Designing a nanobody against an ECF-subfamily sigma-70 factor

The target is an RNA polymerase sigma-70 factor of the ECF subfamily, from unclassified Oscillospiraceae.

Target sequence: MEYVNQYADDVLRLCVYYLGGIEDAKEAFLQVFSEAARKGNPKRTTLFSIVRNVCVADVFPDDNEEELFKYYFGLNDREISEILGKRVLVGA

Starting nanobody, numbered sequentially along the chain, as is the target: DVQLQESGGGLVQAGGSLRLSCAASGSIRGFLFLGWWRQAPGKEREFVARIDFLGRTKLADSVKGRFTISIDSAENTLALQMNRLKPEDTAVYYCFAIDTREYWGQGTQVTVSS

Predicted complex (target, then binder):
């Protein structure tokens, strides 16, 4: 369960962002790690993809979630593309 | 541990304005959300306004167009500008901050007389 200790705070923070409160986020947090257990040793990007599925079911994603990933969580463009399923853009 | 302290409450006539401030003992930057909730006597605490890490705001429908939420990074404070106040706005106003834990101030009383 090393990935749980490593990423628990990040997962909870992202759940709080999508759901707007701690109590709902705690329920989502538990579901995320229950689903992650079937994935072996998931990366942070895999965990964040699971968070999106758990928290943003049929709701379209926030237009600014890429900025959150980049500036709050410190993810690079490739990591963000893995989470969102977008093609990695080469160059500017 | 972060401590939050509200100020700026008081008695005001309907149609008037008040500006609430919330000072933090630690850096106000780094929270996912900062905001305001209020509680009138005999009622449940209700959402008023929040601002996220990127500066985007959300306000309750009942205060939209009348209240504005903002951050003063230089003073390390969160503010709530309340205009065109109504008696229905009478409540204790609580500052809050969220990351992996919730932090709440002790509240400041706002009373709007008719």
């Amino acid at each position: 369960m090393e990935y749980v200790n490593q990423y628990a705070d990040d997962v909870l923070r992202l759940c709080v962002y999508y759901l707007g409160g701690i109590e709902d986020a705690k329920e989502a947090f538990l579901q995320v790690f229950s689903e992650a257990a079937r994935k072996g040793n998931p990366k942070r990007t895999t965990l964040f993809s699971i968070v999106r599925n758990v928290c943003v079911a049929d709701v379209f994603p926030d237009d600014n979630e890429e900025e959150l990933f980049k500036y709050y969580f410190g993810l690079n463009d490739r990591e963000i593309s893995e989470i969102l399923g977008k093609r990695v853009l080469v160059g500017a | 541990d972060v401590q939050l302290q509200e100020s700026g409450g008081g008695l005001v006539q309907a149609g008037g304005s008040l500006r609430l401030s919330c000072a933090a003992s630690g850096s106000i930057r780094g929270f996912l959300f900062l905001g305001w909730w209020r509680q009138a006597p005999g009622k449940e605490r209700e959402f008023v306004a929040r601002i996220d890490f990127l500066g985007r705001t959300k306000l309750a429908d009942s205060v939209k167009g009348r209240f504005t939420i903002s951050i003063d990074s230089a003073e390390n404070t969160l503010a709530l500008q309340m205009n065109r106040l109504k008696p229905e706005d009478t409540a204790v106003y609580y500052c809050f901050a969220i990351d992996t834990r919730e932090y709440w101030g002790q509240g400041t009383q706002v009373t709007v007389s008719s």

Every structure and outcome here is a computed prediction, and none has been confirmed by experiment.

1. The first variant swaps F to L at position 33, I to W at 98 and T to H at 100. Compared with the incumbent, for now the starting binder, it shows a large predicted loss of affinity. In the incumbent, F33 in CDR1 rests against the target's V16 and Y17. In CDR3, I98 meets the target's I22, and T100 its D9, L12 and R13. The variant cannot be placed reliably on the target, so its contacts are unknown and no one swap can be blamed.

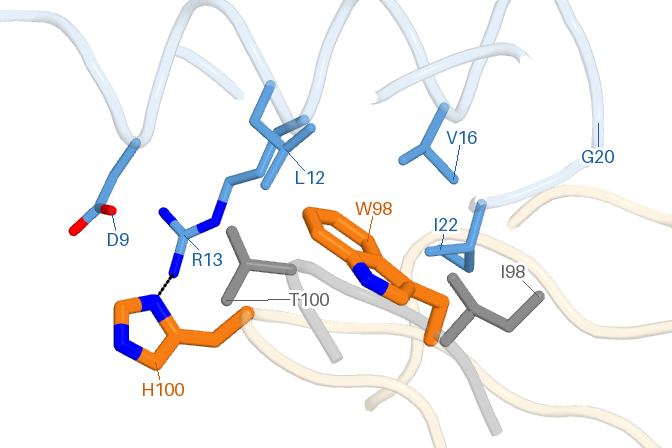
Positions 98 (I to W) and 100 (T to H) near target D9, L12, R13, V16 and I22, with old side chains gray, new ones orange and target residues blue. Only one of the repeated predictions is pictured each time, with dashes for its possible hydrogen bonds; the discussion ignores those that don't recur across predictions.

2. With G to A at position 30 and R to K at 56, predicted binding goes up. G30 in CDR1 only grazes the target's Y72, whereas A30 makes a backbone hydrogen bond to it. In CDR2, R56 has a hydrogen bond to the target's Y17, a salt bridge with D62 and contact with N64, while K56 merely brushes D62 and N64. The binder's L54 gains contact with N64. The gains apparently outweigh the lost arginine bonds, though neither swap is tested alone. This variant becomes the incumbent.

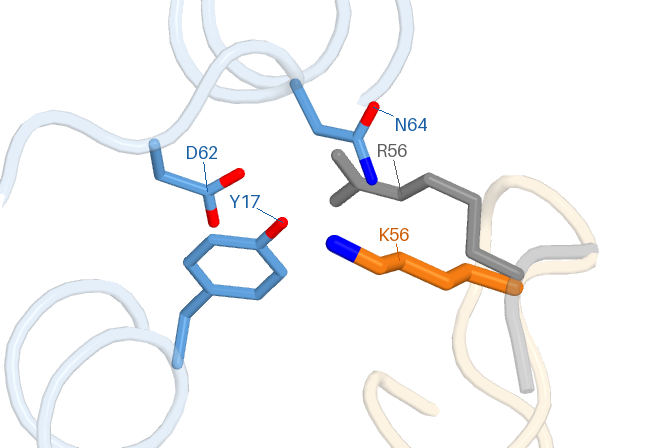
R to K at position 56, with target Y17, D62 and N64.

3. After L to S at position 32, the binder is expected to lose much of its affinity relative to the incumbent. L32 in CDR1 lies against the target's R13, V16, Y17 and Y72, bridging helical residues far apart in sequence. Serine is small and polar, and probably leaves this largely nonpolar site unfilled. No dependable binding pose emerges, and leucine stays.

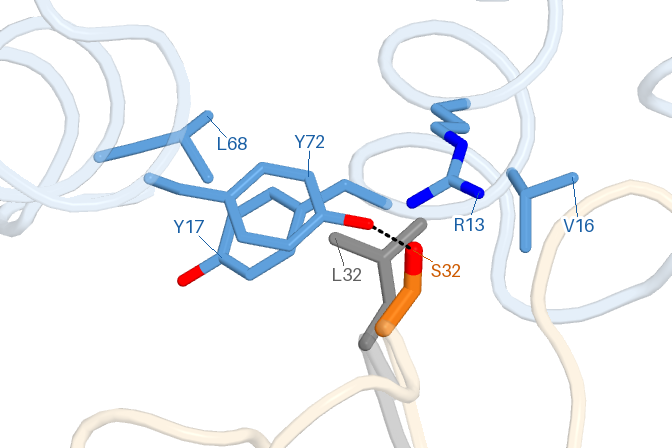
L to S at position 32, with target R13, V16, Y17, L68 and Y72.

4. Swapping D to S at position 52 and F to L at 53 presumably makes the binder far inferior to the incumbent. In CDR2, D52 only skims the target's Y17, but F53 sits against its Y71 and Y72. Leucine lacks the flat ring that suits those tyrosines, which may matter. However, the variant has no trustworthy placement, and the two swaps cannot be separated. Both are dropped.

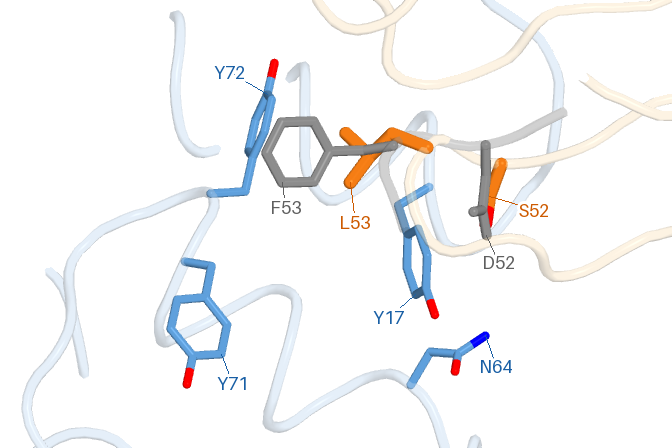
F to L at position 53 and D to S at 52, with target Y17, N64, Y71 and Y72.

5. The binder carrying L to F at position 32, F to W at 53 and L to T at 54 shows a steep predicted loss of affinity against the incumbent. The swaps enlarge the side chains at 32 and 53, which both meet the target's Y72, and shorten the one at 54, which lies along its N64, E67 and L68. Crowding or lost packing could be responsible, but the modelled complex is too uncertain to say. The incumbent stands.

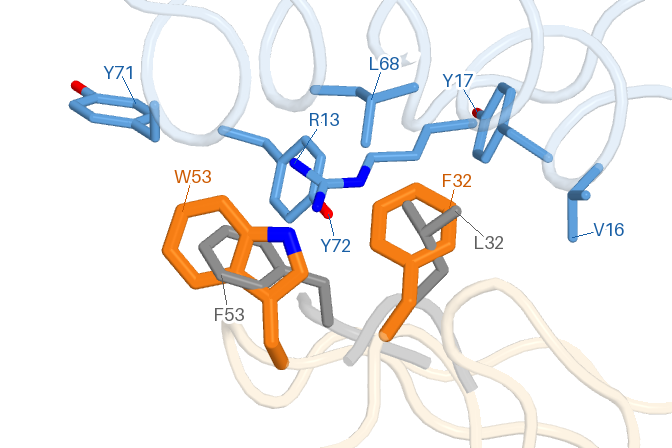
L to F at position 32 and F to W at 53, with target R13, V16, Y17, L68, Y71 and Y72.

6. With F to M at position 53 alone, predicted binding goes down. M53 keeps the target's Y72 and reaches L68, but gives up Y71. The binder's I98 also loses contact with the target's I22. Methionine is hydrophobic but flexible, so the result suggests that the shape of the phenyl ring matters here as well as its nonpolar character. Phenylalanine stays.

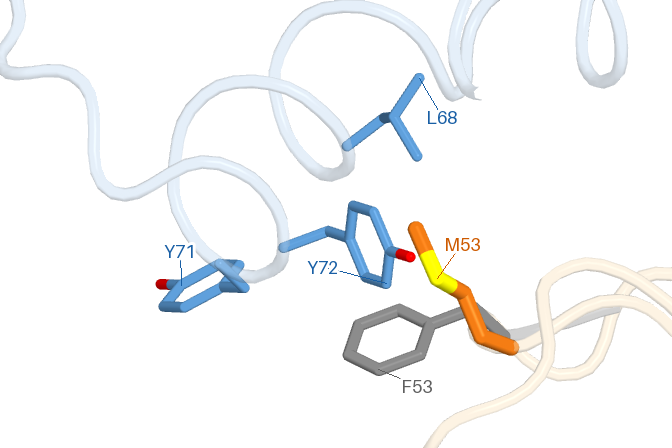
F to M at position 53, with target L68, Y71 and Y72.

7. After L to Y at position 32, affinity is expected to fall far below the incumbent's. No convincing pose is found. The space that leucine fills among the target's R13, V16, Y17 and Y72 may be too tight for a ring with a hydroxyl. Since serine also fares badly, the site seems to want a medium-sized nonpolar side chain, and leucine is kept.

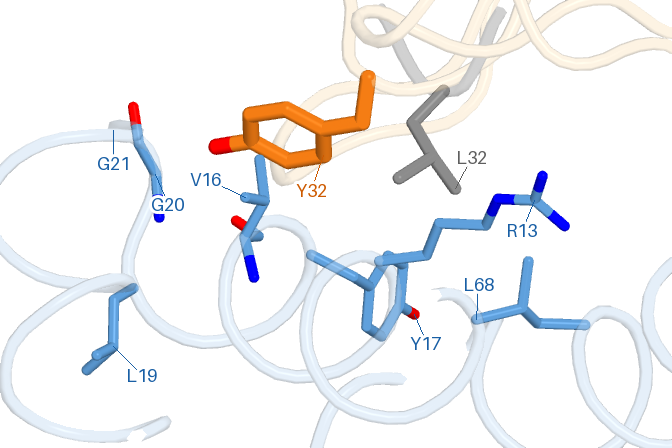
L to Y at position 32, with target R13, V16, Y17, G20 and L68.

8. Swapping A to V at position 30, F to L at 33 and E to Y at 102 presumably leaves the binder much weaker than the incumbent. The original residues supply a backbone hydrogen bond to the target's Y72, packing against V16 and Y17, and a CDR3 contact with I22, respectively. The variant has no reliable pose. Leucine at 33 has now appeared in two poor variants, which casts suspicion on it without isolating it. Nothing is carried forward.

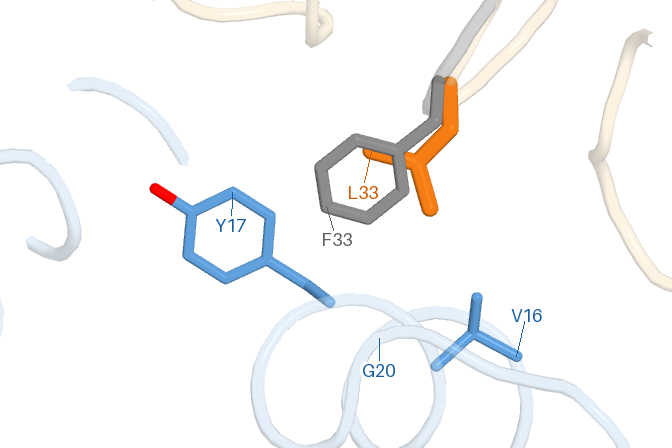
F to L at position 33, with the variant laid onto the earlier design's pose, beside target V16, Y17 and G20.

9. Compared with the incumbent, the binder carrying L to Y at position 32, K to E at 56 and E to V at 102 shows a predicted loss of affinity. It docks in a different way. Y32 keeps the target's V16 but trades R13, Y17 and Y72 for G20 and I22. E56 forms a salt bridge with the target's R13, yet sits near the like charge of D9. V102 lies against the target's N64, with a backbone hydrogen bond, far from the I22 that E102 touches. These contacts belong to another arrangement, so they do not show that tyrosine fits leucine's site. The incumbent remains.

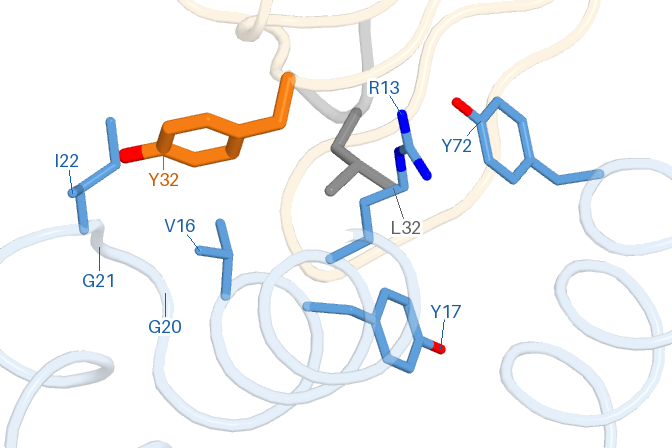
L to Y at position 32, with target R13, V16, Y17, G20, I22 and Y72.

10. With L to F at position 32, D to P at 52 and I to V at 98, predicted binding drops sharply. The swaps put a ring in leucine's site, stiffen CDR2 near the target's Y17, and shorten the side chain that meets its V16, G21 and I22. The variant cannot be positioned with confidence. Earlier results make position 32 a plausible culprit, but this remains an inference. All three swaps are discarded.

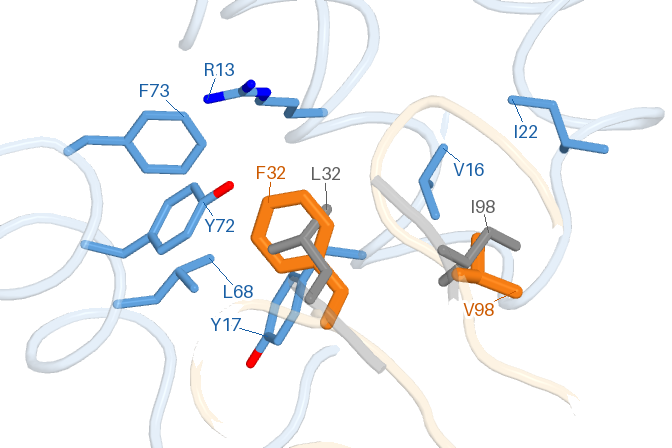
L to F at position 32 and I to V at 98, with target R13, V16, Y17, I22, L68 and Y72.

11. After D to W at position 52 and T to I at 100, the binder is expected to lose affinity relative to the incumbent. W52 presses against the target's Y17, which aspartate only skims, and I100 meets the target's L12 and R13 just as threonine does. Meanwhile the binder's F33 loses Y17 and its L54 loses N64. The bulky tryptophan may win its contact at its neighbours' expense. Neither swap is kept.

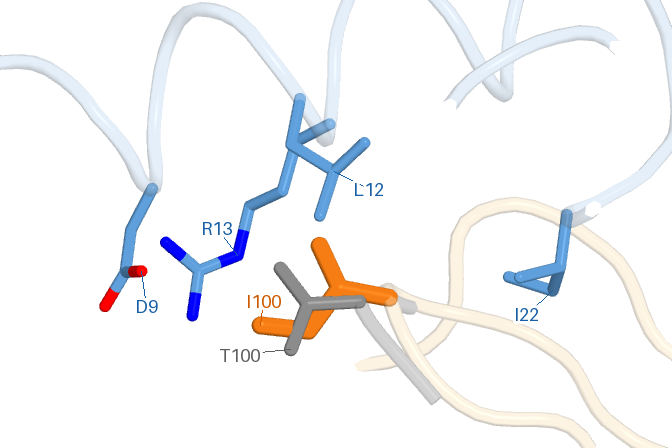
T to I at position 100, with target D9, L12, R13 and I22.

12. Swapping D to Y at position 52 and R to F at 101 presumably makes the binder far inferior to the incumbent. D52 and R101 make only glancing contact, with the target's Y17 and I22 respectively, but a light touch need not mean there is room for a ring. With no credible pose, the contacts cannot explain the result. The incumbent is unchanged.

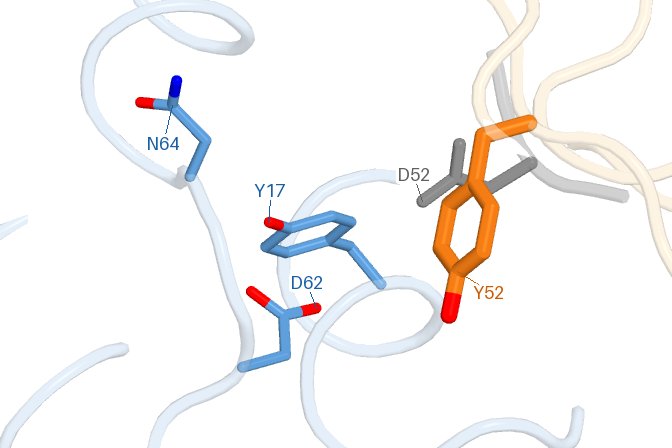
D to Y at position 52, with target Y17, D62 and N64.

13. The binder carrying L to M at position 54 shows lower predicted affinity than the incumbent. Leucine lies against the target's N64, E67 and L68, and methionine retains only E67. Next door, the binder's F53 trades the target's Y71 for L68. Position 54 therefore seems to influence how that ring sits. Methionine is not kept.

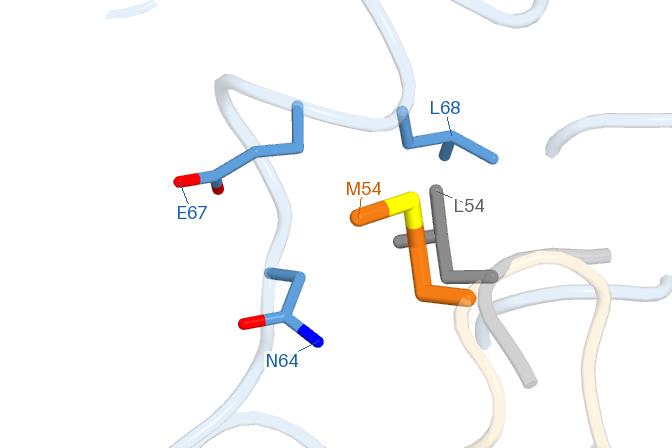
L to M at position 54, with target N64, E67 and L68.

14. With L to A at position 54, predicted binding is down against the incumbent. The short side chain only brushes the target's N64 and E67, and the binder's F53 again leaves Y71 for L68. In this background, leucine probably both covers the target surface and helps hold its neighbour against Y71. Leucine stays.

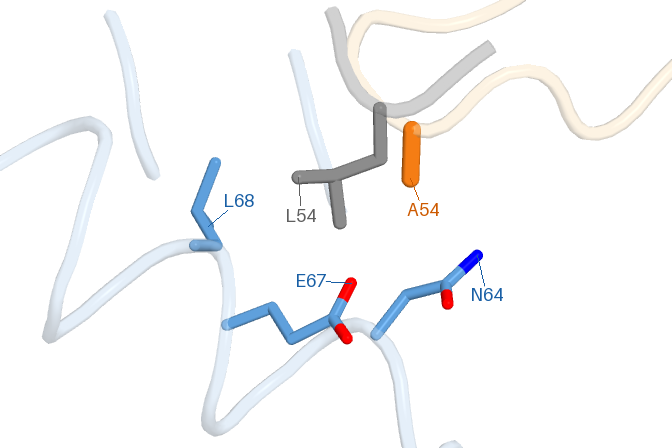
L to A at position 54, with target N64, E67 and L68.

15. After I to E at position 98, the binder is expected to gain greatly in affinity over the incumbent. Isoleucine lies against the target's V16, G21 and I22. Glutamate keeps G21 and I22 and adds a hydrogen bond to the backbone of I22, something an isoleucine side chain cannot do. The binder's R50 now hydrogen-bonds to the backbone of the target's G20, and its D99 forms a salt bridge with R13. Backbone exposed where the target's loop meets a helix seems to reward polar partners. This single-swap variant becomes the incumbent.

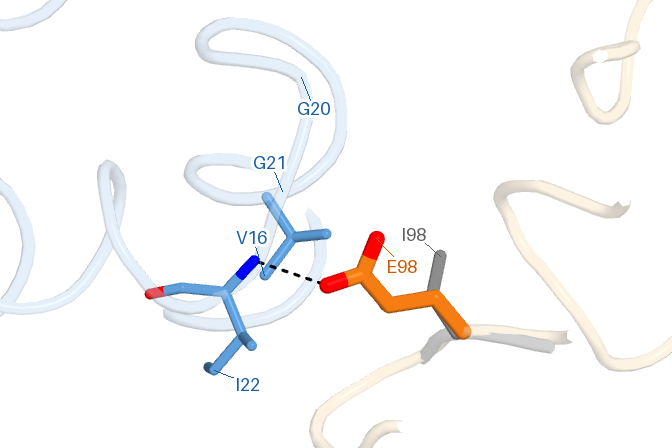
I to E at position 98, with target V16, G20, G21 and I22.

16. Swapping D to P at position 52, L to A at 54 and T to S at 100 presumably makes the binder superior to the incumbent. P52 gives up the hydrogen bond that D52 has by now formed with the target's Y17. A54 makes a backbone hydrogen bond to that tyrosine and rests against N64 and E67, though no longer L68. S100 keeps the target's L12, leaves R13 and hydrogen-bonds to D9. The binder's E98 gains V16, while A30 loses its bond to Y72 and E102 loses I22. Alanine at 54 is unfavourable in variant 14, so its effect appears to depend on context, perhaps on proline reshaping CDR2. No swap can take sole credit, and all three are kept.

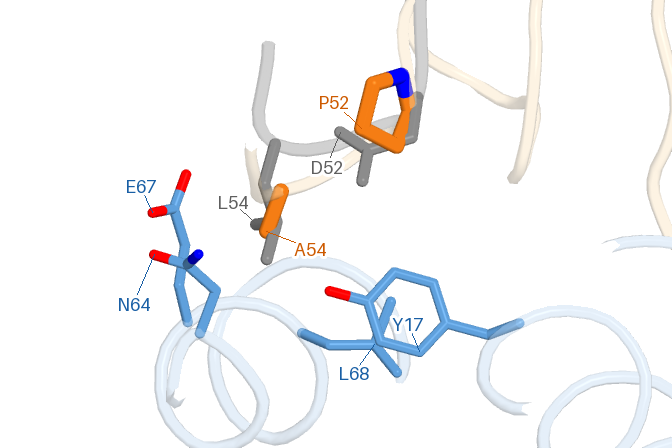
L to A at position 54 and D to P at 52, with target Y17, N64, E67 and L68.

Variant 16 is the best design overall, with a confidently modelled interface and far stronger predicted binding than the start. It carries A30, P52, A54, K56, E98 and S100.

Final sequence: DVQLQESGGGLVQAGGSLRLSCAASGSIRAFLFLGWWRQAPGKEREFVARIPFAGKTKLADSVKGRFTISIDSAENTLALQMNRLKPEDTAVYYCFAEDSREYWGQGTQVTVSS

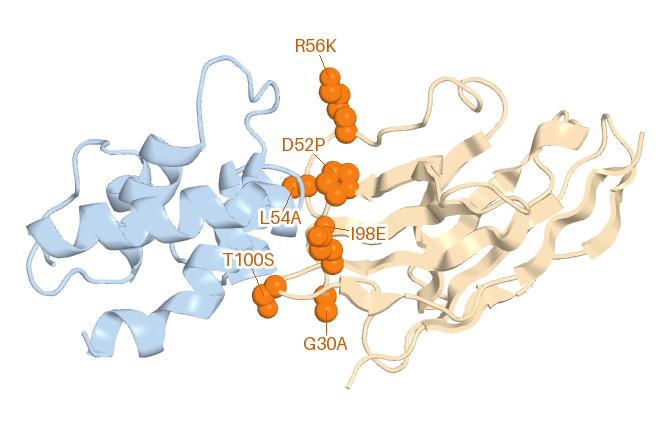
The whole final complex, with the target pale blue, the binder pale orange and side chains that differ from the start as orange spheres.

The predictions favor a nonpolar centre with well-placed polar groups around it. At the centre, binder position 32 wants leucine against the target's R13, V16, Y17 and Y72, and position 53 wants phenylalanine against its L68, Y71 and Y72. The binder's F33 covers the target's V16, Y17 and G20 and is worth keeping, although it is never swapped alone.

Around that centre, the best-supported improvement is glutamate at binder position 98, which bonds to the backbone of the target's I22. It is accompanied by the binder's R50 reaching the backbone of G20 and its D99 pairing with R13. Serine at 100, facing the target's D9, and proline at 52 with alanine at 54, near its Y17, are favored as a set.

The predictions argue against serine or an aromatic ring at 32, against methionine at 53, and against changing 54 alone to alanine or methionine. Variants with a large ring at 52 also fare poorly, though each carries a second swap. On this target, matching shape and supplying backbone hydrogen bonds appear to count for more than adding hydrophobic bulk.